The target was the MATH domain of zebrafish (Danio rerio) TNF receptor-associated factor 6.

Target sequence: QGIYVWRVENFSHHLRNQEAGQPIVLHSPPFYTGRPGYKLCLRLHLQTPSAPRCSNFISLFVHTMQGEFDSQLSWPLQGTIRLAVLDQVEGQHHIEVMETKPDLQAFQRPTVMRNPKGFGYVTFLHLQALRQRGFVKEDVLLVRCEV

Starting minibinder sequence: MTKEEINEAVGDILFEIREELRKNPNSEKLKKALEITKKFRDEYFPSYDLGNLKPEKLSEEKYKKAKKTVDEILNQ

Predicted starting complex, target first:
């Protein structure tokens, strides 16, 4: 089924760069929701440029990409999207469940390799939760996407 | 308050409610507070770039009303 886990390695390095004033934008490898299926990637922000006052949060978004199966799929993408940051110690994951919106550009068949419009939350996960809980283990953050 | 300040404030409220809910997972008042706060966020701040479904209908007054409702529930 359409479950992908993104390993964000060297997470402390990203945090140090963000604290030094460098905006951090990370993109996951592309993945498919199935075969046939949609091609997607994830985008994670530290210190989001469009909302600098939300710098105490990790932002997380899903983007459609031009994929191998696009001509045989239904567009816009419709369904439930579950984004999570995994708790690697106690298993109490941070999960947001989203429903697609068919009238948004984020869910249309992209006309360029990666849809510039993503869908997700600027305030996905508070950095204090990340510091106090077991989301980061051995310097890896695990981000799960289920479509 | 700016829309960005409200977005941050709502995010902070959600964080605090979730932390308390982890300590008290069966609290009905925390579950209700969480639901109200998430509905407010999802109505006004649903995504990056084009996820704002009703950004021009957001006002500081609507935020203060929602926050007051949540605070009253939490103080029961």
């Amino acid at each position: 089924q359409g479950i992908y886990v993104w390993r964000v390695e060297n997470f402390s390095h990203h945090l140090r760069n963000q604290e030094a004033g460098q905006p951090i934008v990370l993109h996951s490898p592309p993945f498919y929701t199935g075969r046939p299926g949609y091609k997607l990637c994830l985008r994670l922000h530290l210190q989001t440029p469009s909302a600098p006052r939300c710098s105490n949060f990790i932002s997380l978004f899903v983007h459609t990409m031009q994929g191998e199966f696009d001509s045989q799929l239904s567009w816009p993408l419709q369904g439930t999207i579950r984004l999570a940051v995994l708790d690697q110690v106690e298993g109490q994951h941070h999960i947001e469940v989203m429903e697609t919106k068919p009238d948004l550009q984020a869910f249309q068949r992209p006309t360029v390799m990666r849809n510039p419009k993503g869908f997700g939350y600027v305030t996905f996960l508070h950095l204090q939760a990340l510091r106090q809980r077991g989301f980061v283990k051995e310097d890896v953050l695990l981000v799960r996407c289920e479509v | 308050m700016t829309k960005e300040e409200i977005n941050e404030a709502v995010g902070d409220i959600l964080f605090e409610i979730r932390e308390e809910l982890r300590k008290n997972p069966n609290s009905e008042k925390l579950k209700k507070a969480l639901e109200i706060t998430k509905k407010f966020r999802d109505e006004y701040f649903p995504s990056y770039d084009l996820g704002n479904l009703k950004p021009e209908k957001l006002s500081e007054e609507k935020y203060k009303k929602a926050k007051k409702t949540v605070d009253e529930i939490l103080n029961q």

All structures and binding outcomes described here were predicted computationally rather than measured.

## Design 1

The binder first received Phe15→Ser, Ser47→Tyr and Leu53→Phe. Phe15 had rested against target His126, Gln128 and Ala129, Ser47 had shared a backbone hydrogen bond with target Gly120, and Leu53 had lacked stable contacts. Predicted association was disfavored relative to the starting design. Ser15 reached only His126 and Tyr47 lost the backbone bond, either of which could explain the decline.

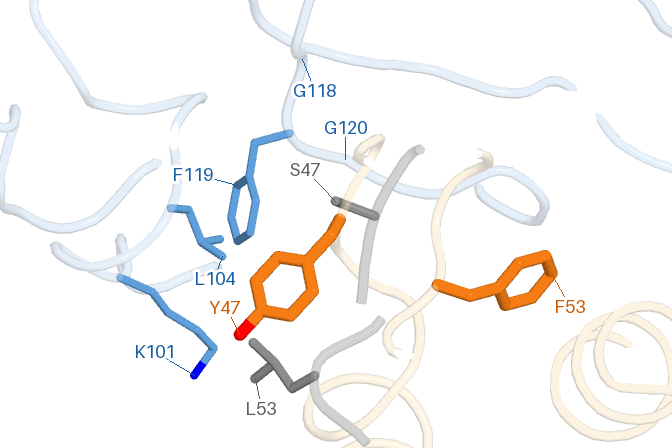
Ser47→Tyr and Leu53→Phe are shown with target Phe119 and Gly120 (old side chains gray, new orange, target blue). Only one of the repeated predictions is pictured each time, with dashes for its possible hydrogen bonds; the text counts only contacts that most of the models share.

## Design 2

Phe15→His, Arg22→Tyr and Asp42→Met altered the binder's first two helices, where Phe15 had met target His126, Arg22 had adjoined target Arg133, and Asp42 had hydrogen-bonded to target Tyr121. The variant was predicted to be strongly affinity-lowering. No reliable binding arrangement emerged, leaving the cause unresolved.

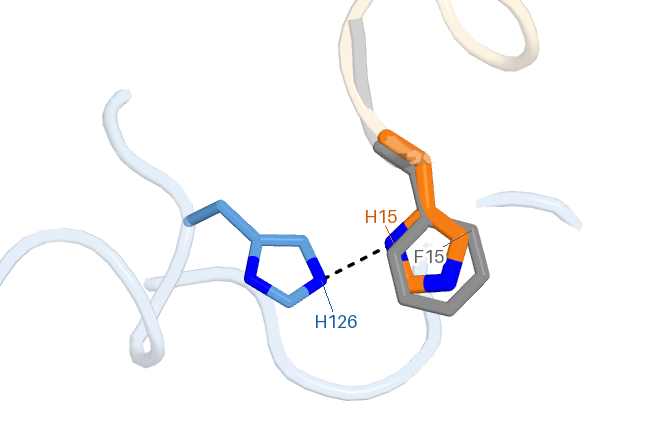
Phe15→His is shown near target His126, with the old binder superimposed.

## Design 3

Asp12→Glu, Ser47→Gly and Asn75→Gly replaced, respectively, the partners of target His126 and Gly120 and a residue without lasting contacts. With these introduced, predicted affinity rose, making this the running best. Glu12 kept its bond and also reached target Asn56 and Phe57, plausibly through its extra length, while Gly47 preserved the backbone bond.

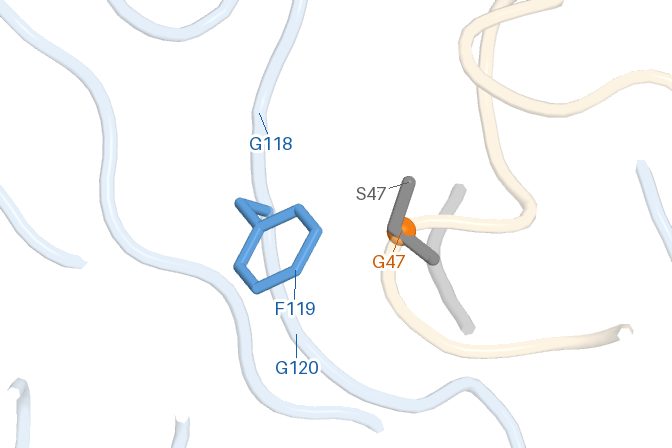
Ser47→Gly is shown beside target Gly118, Phe119 and Gly120.

## Design 4

Phe15→Trp, Arg41→Val and Gly47→Tyr changed residues that had respectively engaged target His126, Glu96 and Gly120. After these mutations, the binder was expected to bind much more loosely. It shifted on the target, losing the Glu96 salt bridge at position 41 and the backbone bond at 47, which may both have held it in register.

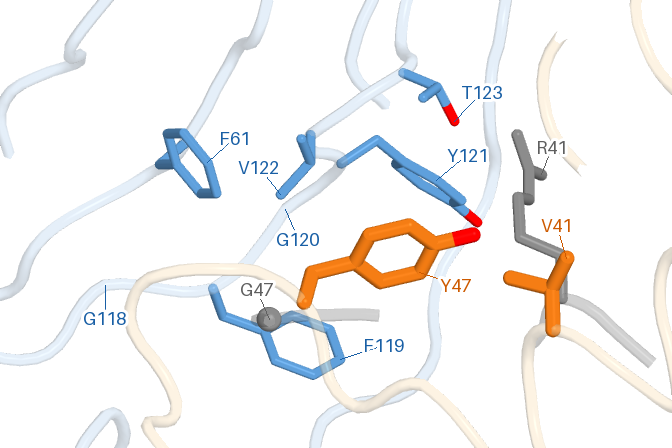
Gly47→Tyr and Arg41→Val are shown with target Gly120, Tyr121 and Val122.

## Design 5

Glu12→Asp shortened the partner of target His126, while Pro46→Gly and Gly47→Ile altered the binder loop lying along target Phe119 to Tyr121. Modelled binding strength persisted, and the running best was retained. Asp12 lost its hydrogen bonds, but Gly46 and Ile47 both bonded to the target's Gly120 backbone, perhaps compensating.

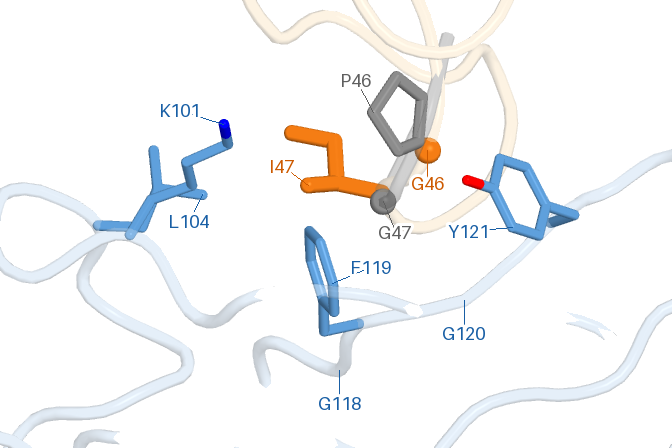
Gly47→Ile and Pro46→Gly are shown along target Phe119 to Tyr121.

## Design 6

Phe15→Asn removed the ring beside target His126, while Arg41→Asn and Asp42→Phe removed charges facing target Glu96 and Tyr121. Predicted association was strongly disfavored relative to the running best. The binder moved, and Phe42 met target Met98 and Glu99, apparently a poor exchange for the lost salt bridge and aromatic packing.

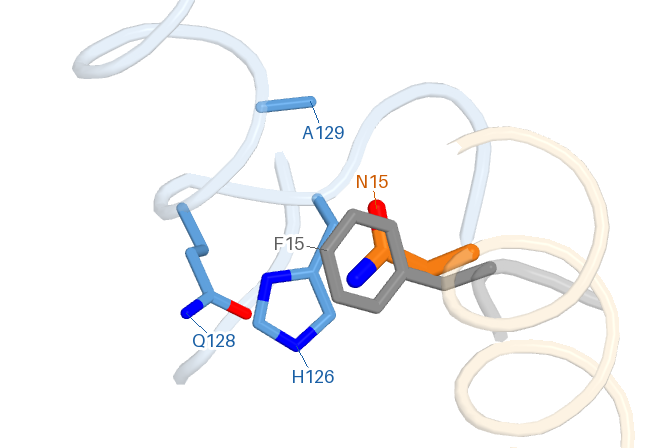
Phe15→Asn is shown with target His126, Gln128 and Ala129.

## Design 7

Glu8→Leu, Glu12→Tyr and Arg22→Trp replaced charged first-helix residues that had contacted target Cys54, His126 and Arg133, respectively. The variant was computed to be strongly affinity-lowering. Its placement on the target was too uncertain to support a structural explanation.

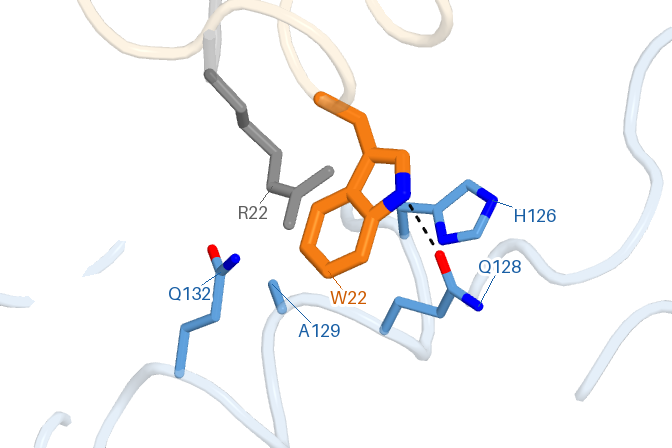
Arg22→Trp is shown with target Ala129 and Gln132, with the old binder superimposed.

## Design 8

The mutations were Arg22→Gln, Lys38→Arg and Leu53→Tyr. Arg22 had faced the like-charged target Arg133, while Lys38 had grazed target Glu96, and Leu53 target Lys101 and Leu104. With these introduced, predicted affinity fell. Gln22 hydrogen-bonded to target Gln92 and Arg38 formed a salt bridge with Glu96, seemingly favorable contacts that did not explain the result.

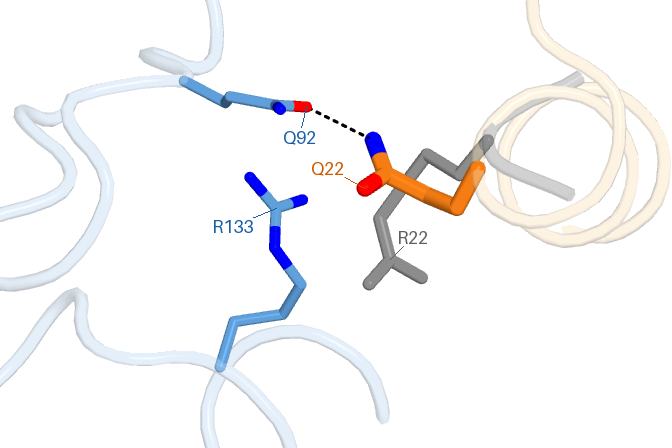
Arg22→Gln is shown with target Gln92 and Arg133.

## Design 9

Pro46→Leu, Tyr48→Phe and Leu50→Tyr remodelled the binder loop. Pro46 had lain against target Phe119 and Tyr121, Tyr48 had brushed target Phe61, and Leu50's backbone had bonded to target Lys117. After these mutations, the binder was expected to bind more tightly and became the running best. Leu46 additionally reached target Met98, Tyr50 settled against target His45, Gln47 and Val122, and Phe48 remained peripheral. Greater burial of nonpolar surface probably contributed.

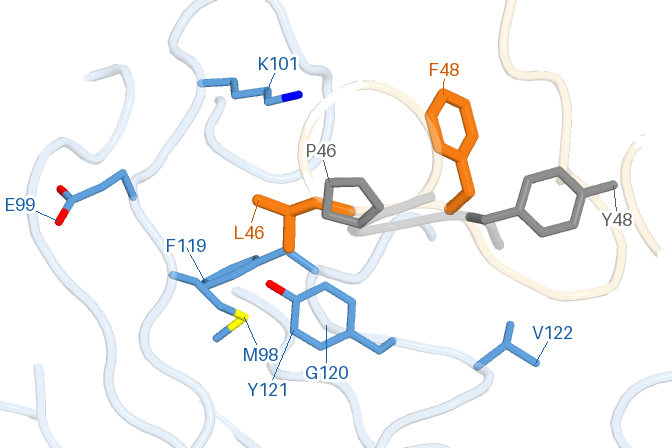
Pro46→Leu and Tyr48→Phe are shown with target Met98, Phe119 and Tyr121.

## Design 10

The binder next received Asn7→Leu, Asn52→Asp and Ala66→Phe. Asn7 had skimmed target Val122 and Thr123, Asn52 had hydrogen-bonded to target Lys117, and Ala66, in the third helix, had lacked stable contacts. Predicted binding strength grew slightly, and all three were carried forward. Leu7 nestled against target Cys54, Val122 and Thr123, and Asp52 formed a salt bridge with Lys117. Either could have helped, whereas Phe66 found no partner.

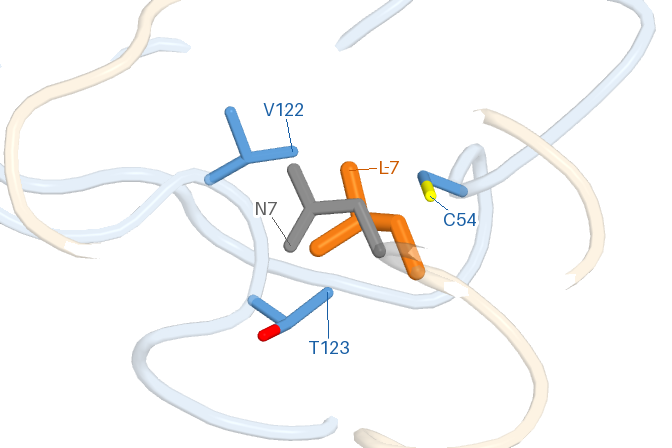
Asn7→Leu is shown with target Cys54, Val122 and Thr123.

## Design 11

Glu43→Lys reversed a charge with no steady partner, while Leu46→Gln and Gly47→Ser altered the loop covering target Met98 and Phe119 to Tyr121. Predicted association was disfavored relative to the running best. Gln46 hydrogen-bonded to Tyr121 but left Met98, and Ser47 lacked the backbone bond. The new polar contact apparently could not offset these losses.

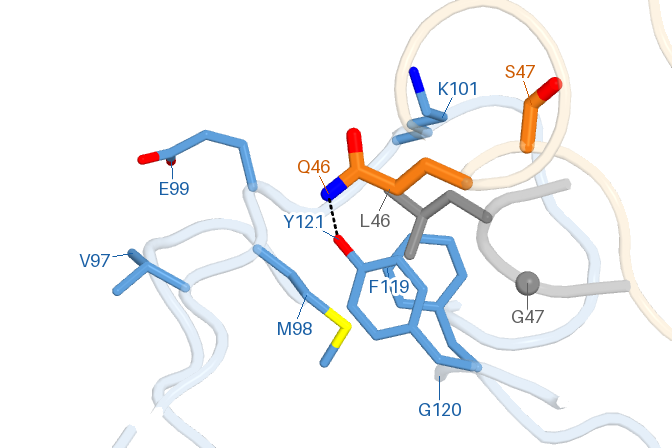
Leu46→Gln and Gly47→Ser are shown with target Met98, Gly120 and Tyr121.

## Design 12

Leu46→Ile, Gly47→His and Asp52→Glu changed the loop's partners for target Met98, Gly120 and Lys117, respectively. The variant was predicted to be affinity-lowering. Those contacts survived, but binder Glu5 lost its salt bridge to target Arg53 as Glu4 gained one. The contacts offered no clear cause.

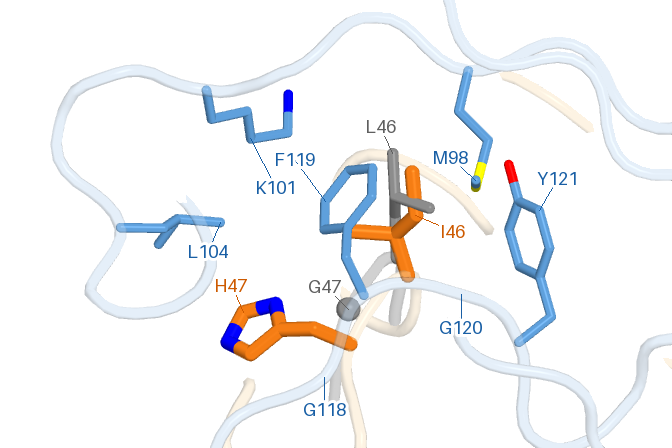
Leu46→Ile and Gly47→His are shown with target Met98, Leu104 and Phe119.

## Design 13

Glu8→Lys reversed a charge paired with target Arg53, while Glu12→Asn and Leu46→Gly trimmed side chains touching target Phe57 and Met98, respectively. With these introduced, computed affinity fell. The salt bridge and both packing contacts disappeared, although Asn12 still bonded to target His126. Repulsion between Lys8 and Arg53 may have compounded the reduced packing.

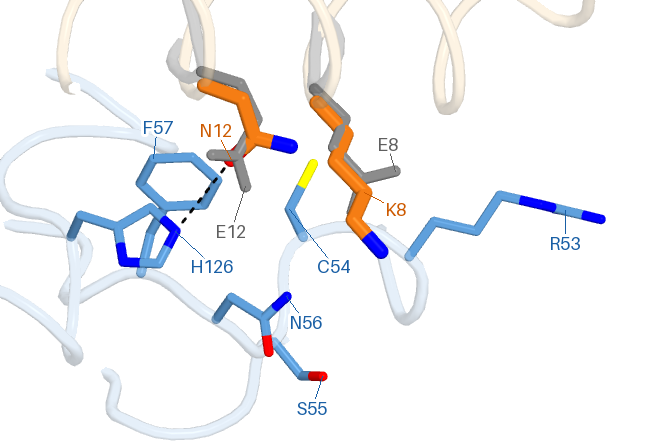
Glu8→Lys and Glu12→Asn are shown with target Arg53, Phe57 and His126.

## Design 14

Glu5→Trp, Glu8→Met and Glu12→Tyr replaced the first-helix acids that had paired with target Arg53 and His126. After these mutations, the binder was expected to bind more loosely. Trp5 made no lasting contact, Met8 touched target Phe57, and Tyr12 hydrogen-bonded to Arg53. Binder Glu16 formed a new salt bridge with Arg53, seemingly insufficient to replace the original ones.

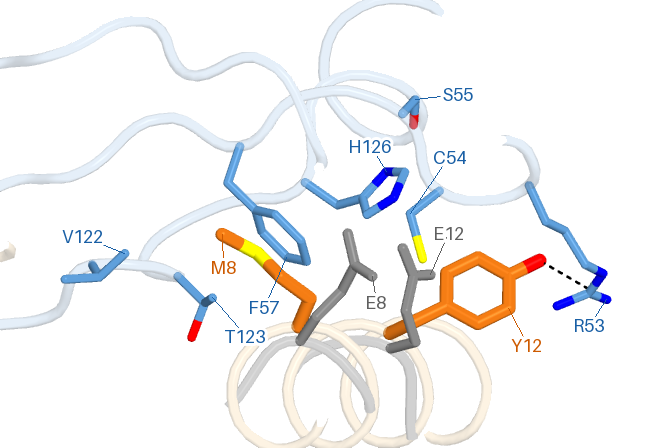
Glu8→Met and Glu12→Tyr are shown with target Arg53, Phe57 and His126.

## Design 15

Leu46→Pro and Gly47→Asn altered the partners of target Met98 and Gly120, while Tyr50→Phe removed the hydroxyl from a residue hydrogen-bonded to target Cys54 and Ser59. Predicted association was disfavored relative to the running best. Pro46 and Asn47 made only glancing contacts, and Phe50 lay against target Ser50, Ala51 and Val122 without those hydrogen bonds, suggesting a less firmly anchored loop.

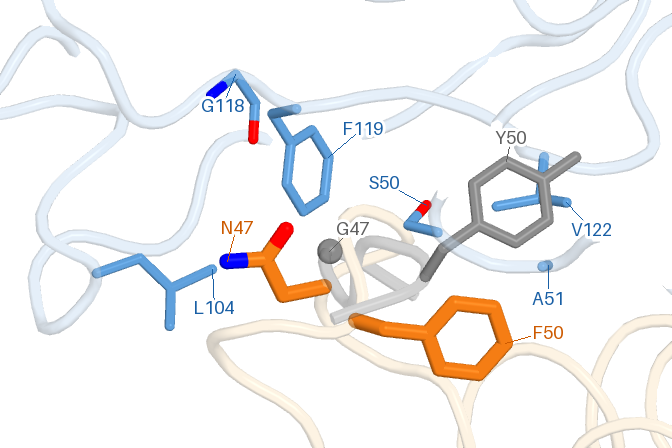
Tyr50→Phe and Gly47→Asn are shown with target Ala51, Phe119 and Val122, with the old binder superimposed.

## Design 16

Arg18→Thr and Asp49→Thr replaced the salt-bridge partners of target Glu96 and Arg43, and Asp42→Trp replaced a hydrogen-bond partner of target Tyr121. Modelled binding strength shrank sharply. The binder was displaced, with Thr18 disengaged, Trp42 against target Met98, and Thr49 bonded to target Gly118. The lost charge pairs had probably helped to orient it.

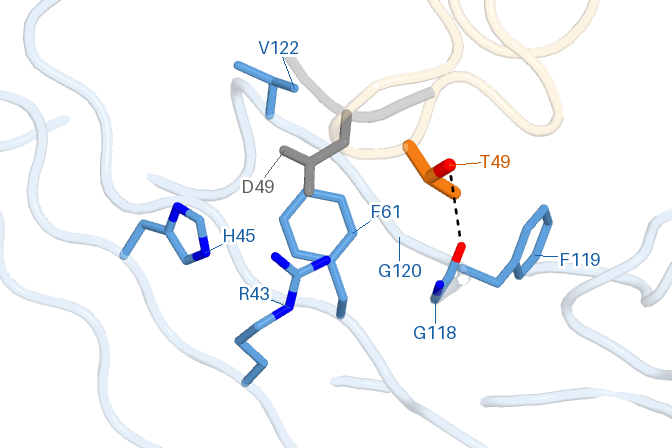
Asp49→Thr is shown with target Arg43, Phe61 and Gly118.

## Design 17

Phe15→Leu, Gly47→Tyr and Asp52→Gln changed residues that had engaged target Ala129, Gly120 and Lys117, respectively. The variant was predicted to be strongly affinity-lowering. Leu15 no longer reached Ala129, Tyr47 again lacked the backbone bond, and neutral Gln52 touched Lys117 without a salt bridge. These losses may have been cumulative.

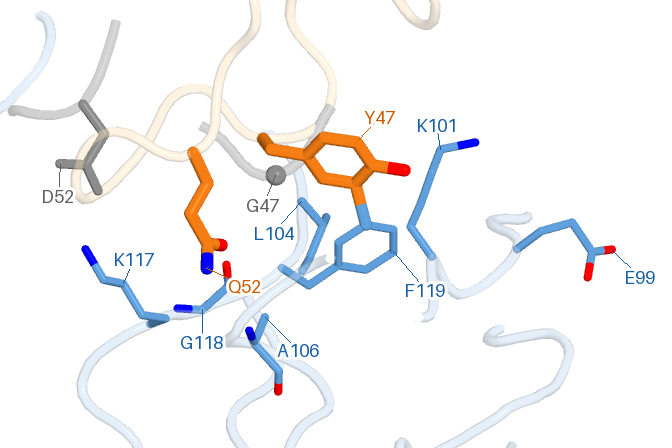
Gly47→Tyr and Asp52→Gln are shown with target Lys101, Lys117 and Phe119.

## The final design and the target's preferences

Design 10 was the best overall, with far better predicted binding than the start. It carried Asn7→Leu, Asp12→Glu, Pro46→Leu, Ser47→Gly, Tyr48→Phe, Leu50→Tyr, Asn52→Asp, Ala66→Phe and Asn75→Gly.

Final sequence: MTKEEILEAVGEILFEIREELRKNPNSEKLKKALEITKKFRDEYFLGFDYGDLKPEKLSEEKYKKFKKTVDEILGQ

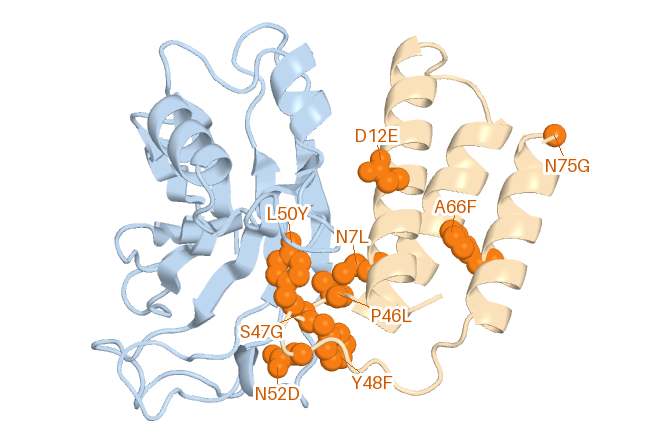
The final complex is shown with the target pale blue, the binder pale orange and the mutated side chains as orange spheres.

Because mutations always came in groups, preferences at single positions remained inferences. On the binder's helices, the predictions favored acids at 5 and 8 facing target Arg53, leucine at 7 against Val122, and glutamate at 12 and phenylalanine at 15 around His126. They also favored arginines at 18 and 41 for target Glu96, and aspartate at 42 for Tyr121.

In the binder's loop, they favored leucine at 46 over target Met98, Phe119 and Tyr121, tyrosine at 50 for both packing and hydrogen bonding, and aspartates at 49 and 52 opposite target Arg43 and Lys117. Glycine at 47 suited backbone pairing with target Gly120, although isoleucine was tolerated alongside Gly46. The predictions disfavored designs that placed tyrosine at 47, replaced Phe15, or traded the helices' charged contacts for bulky hydrophobic side chains.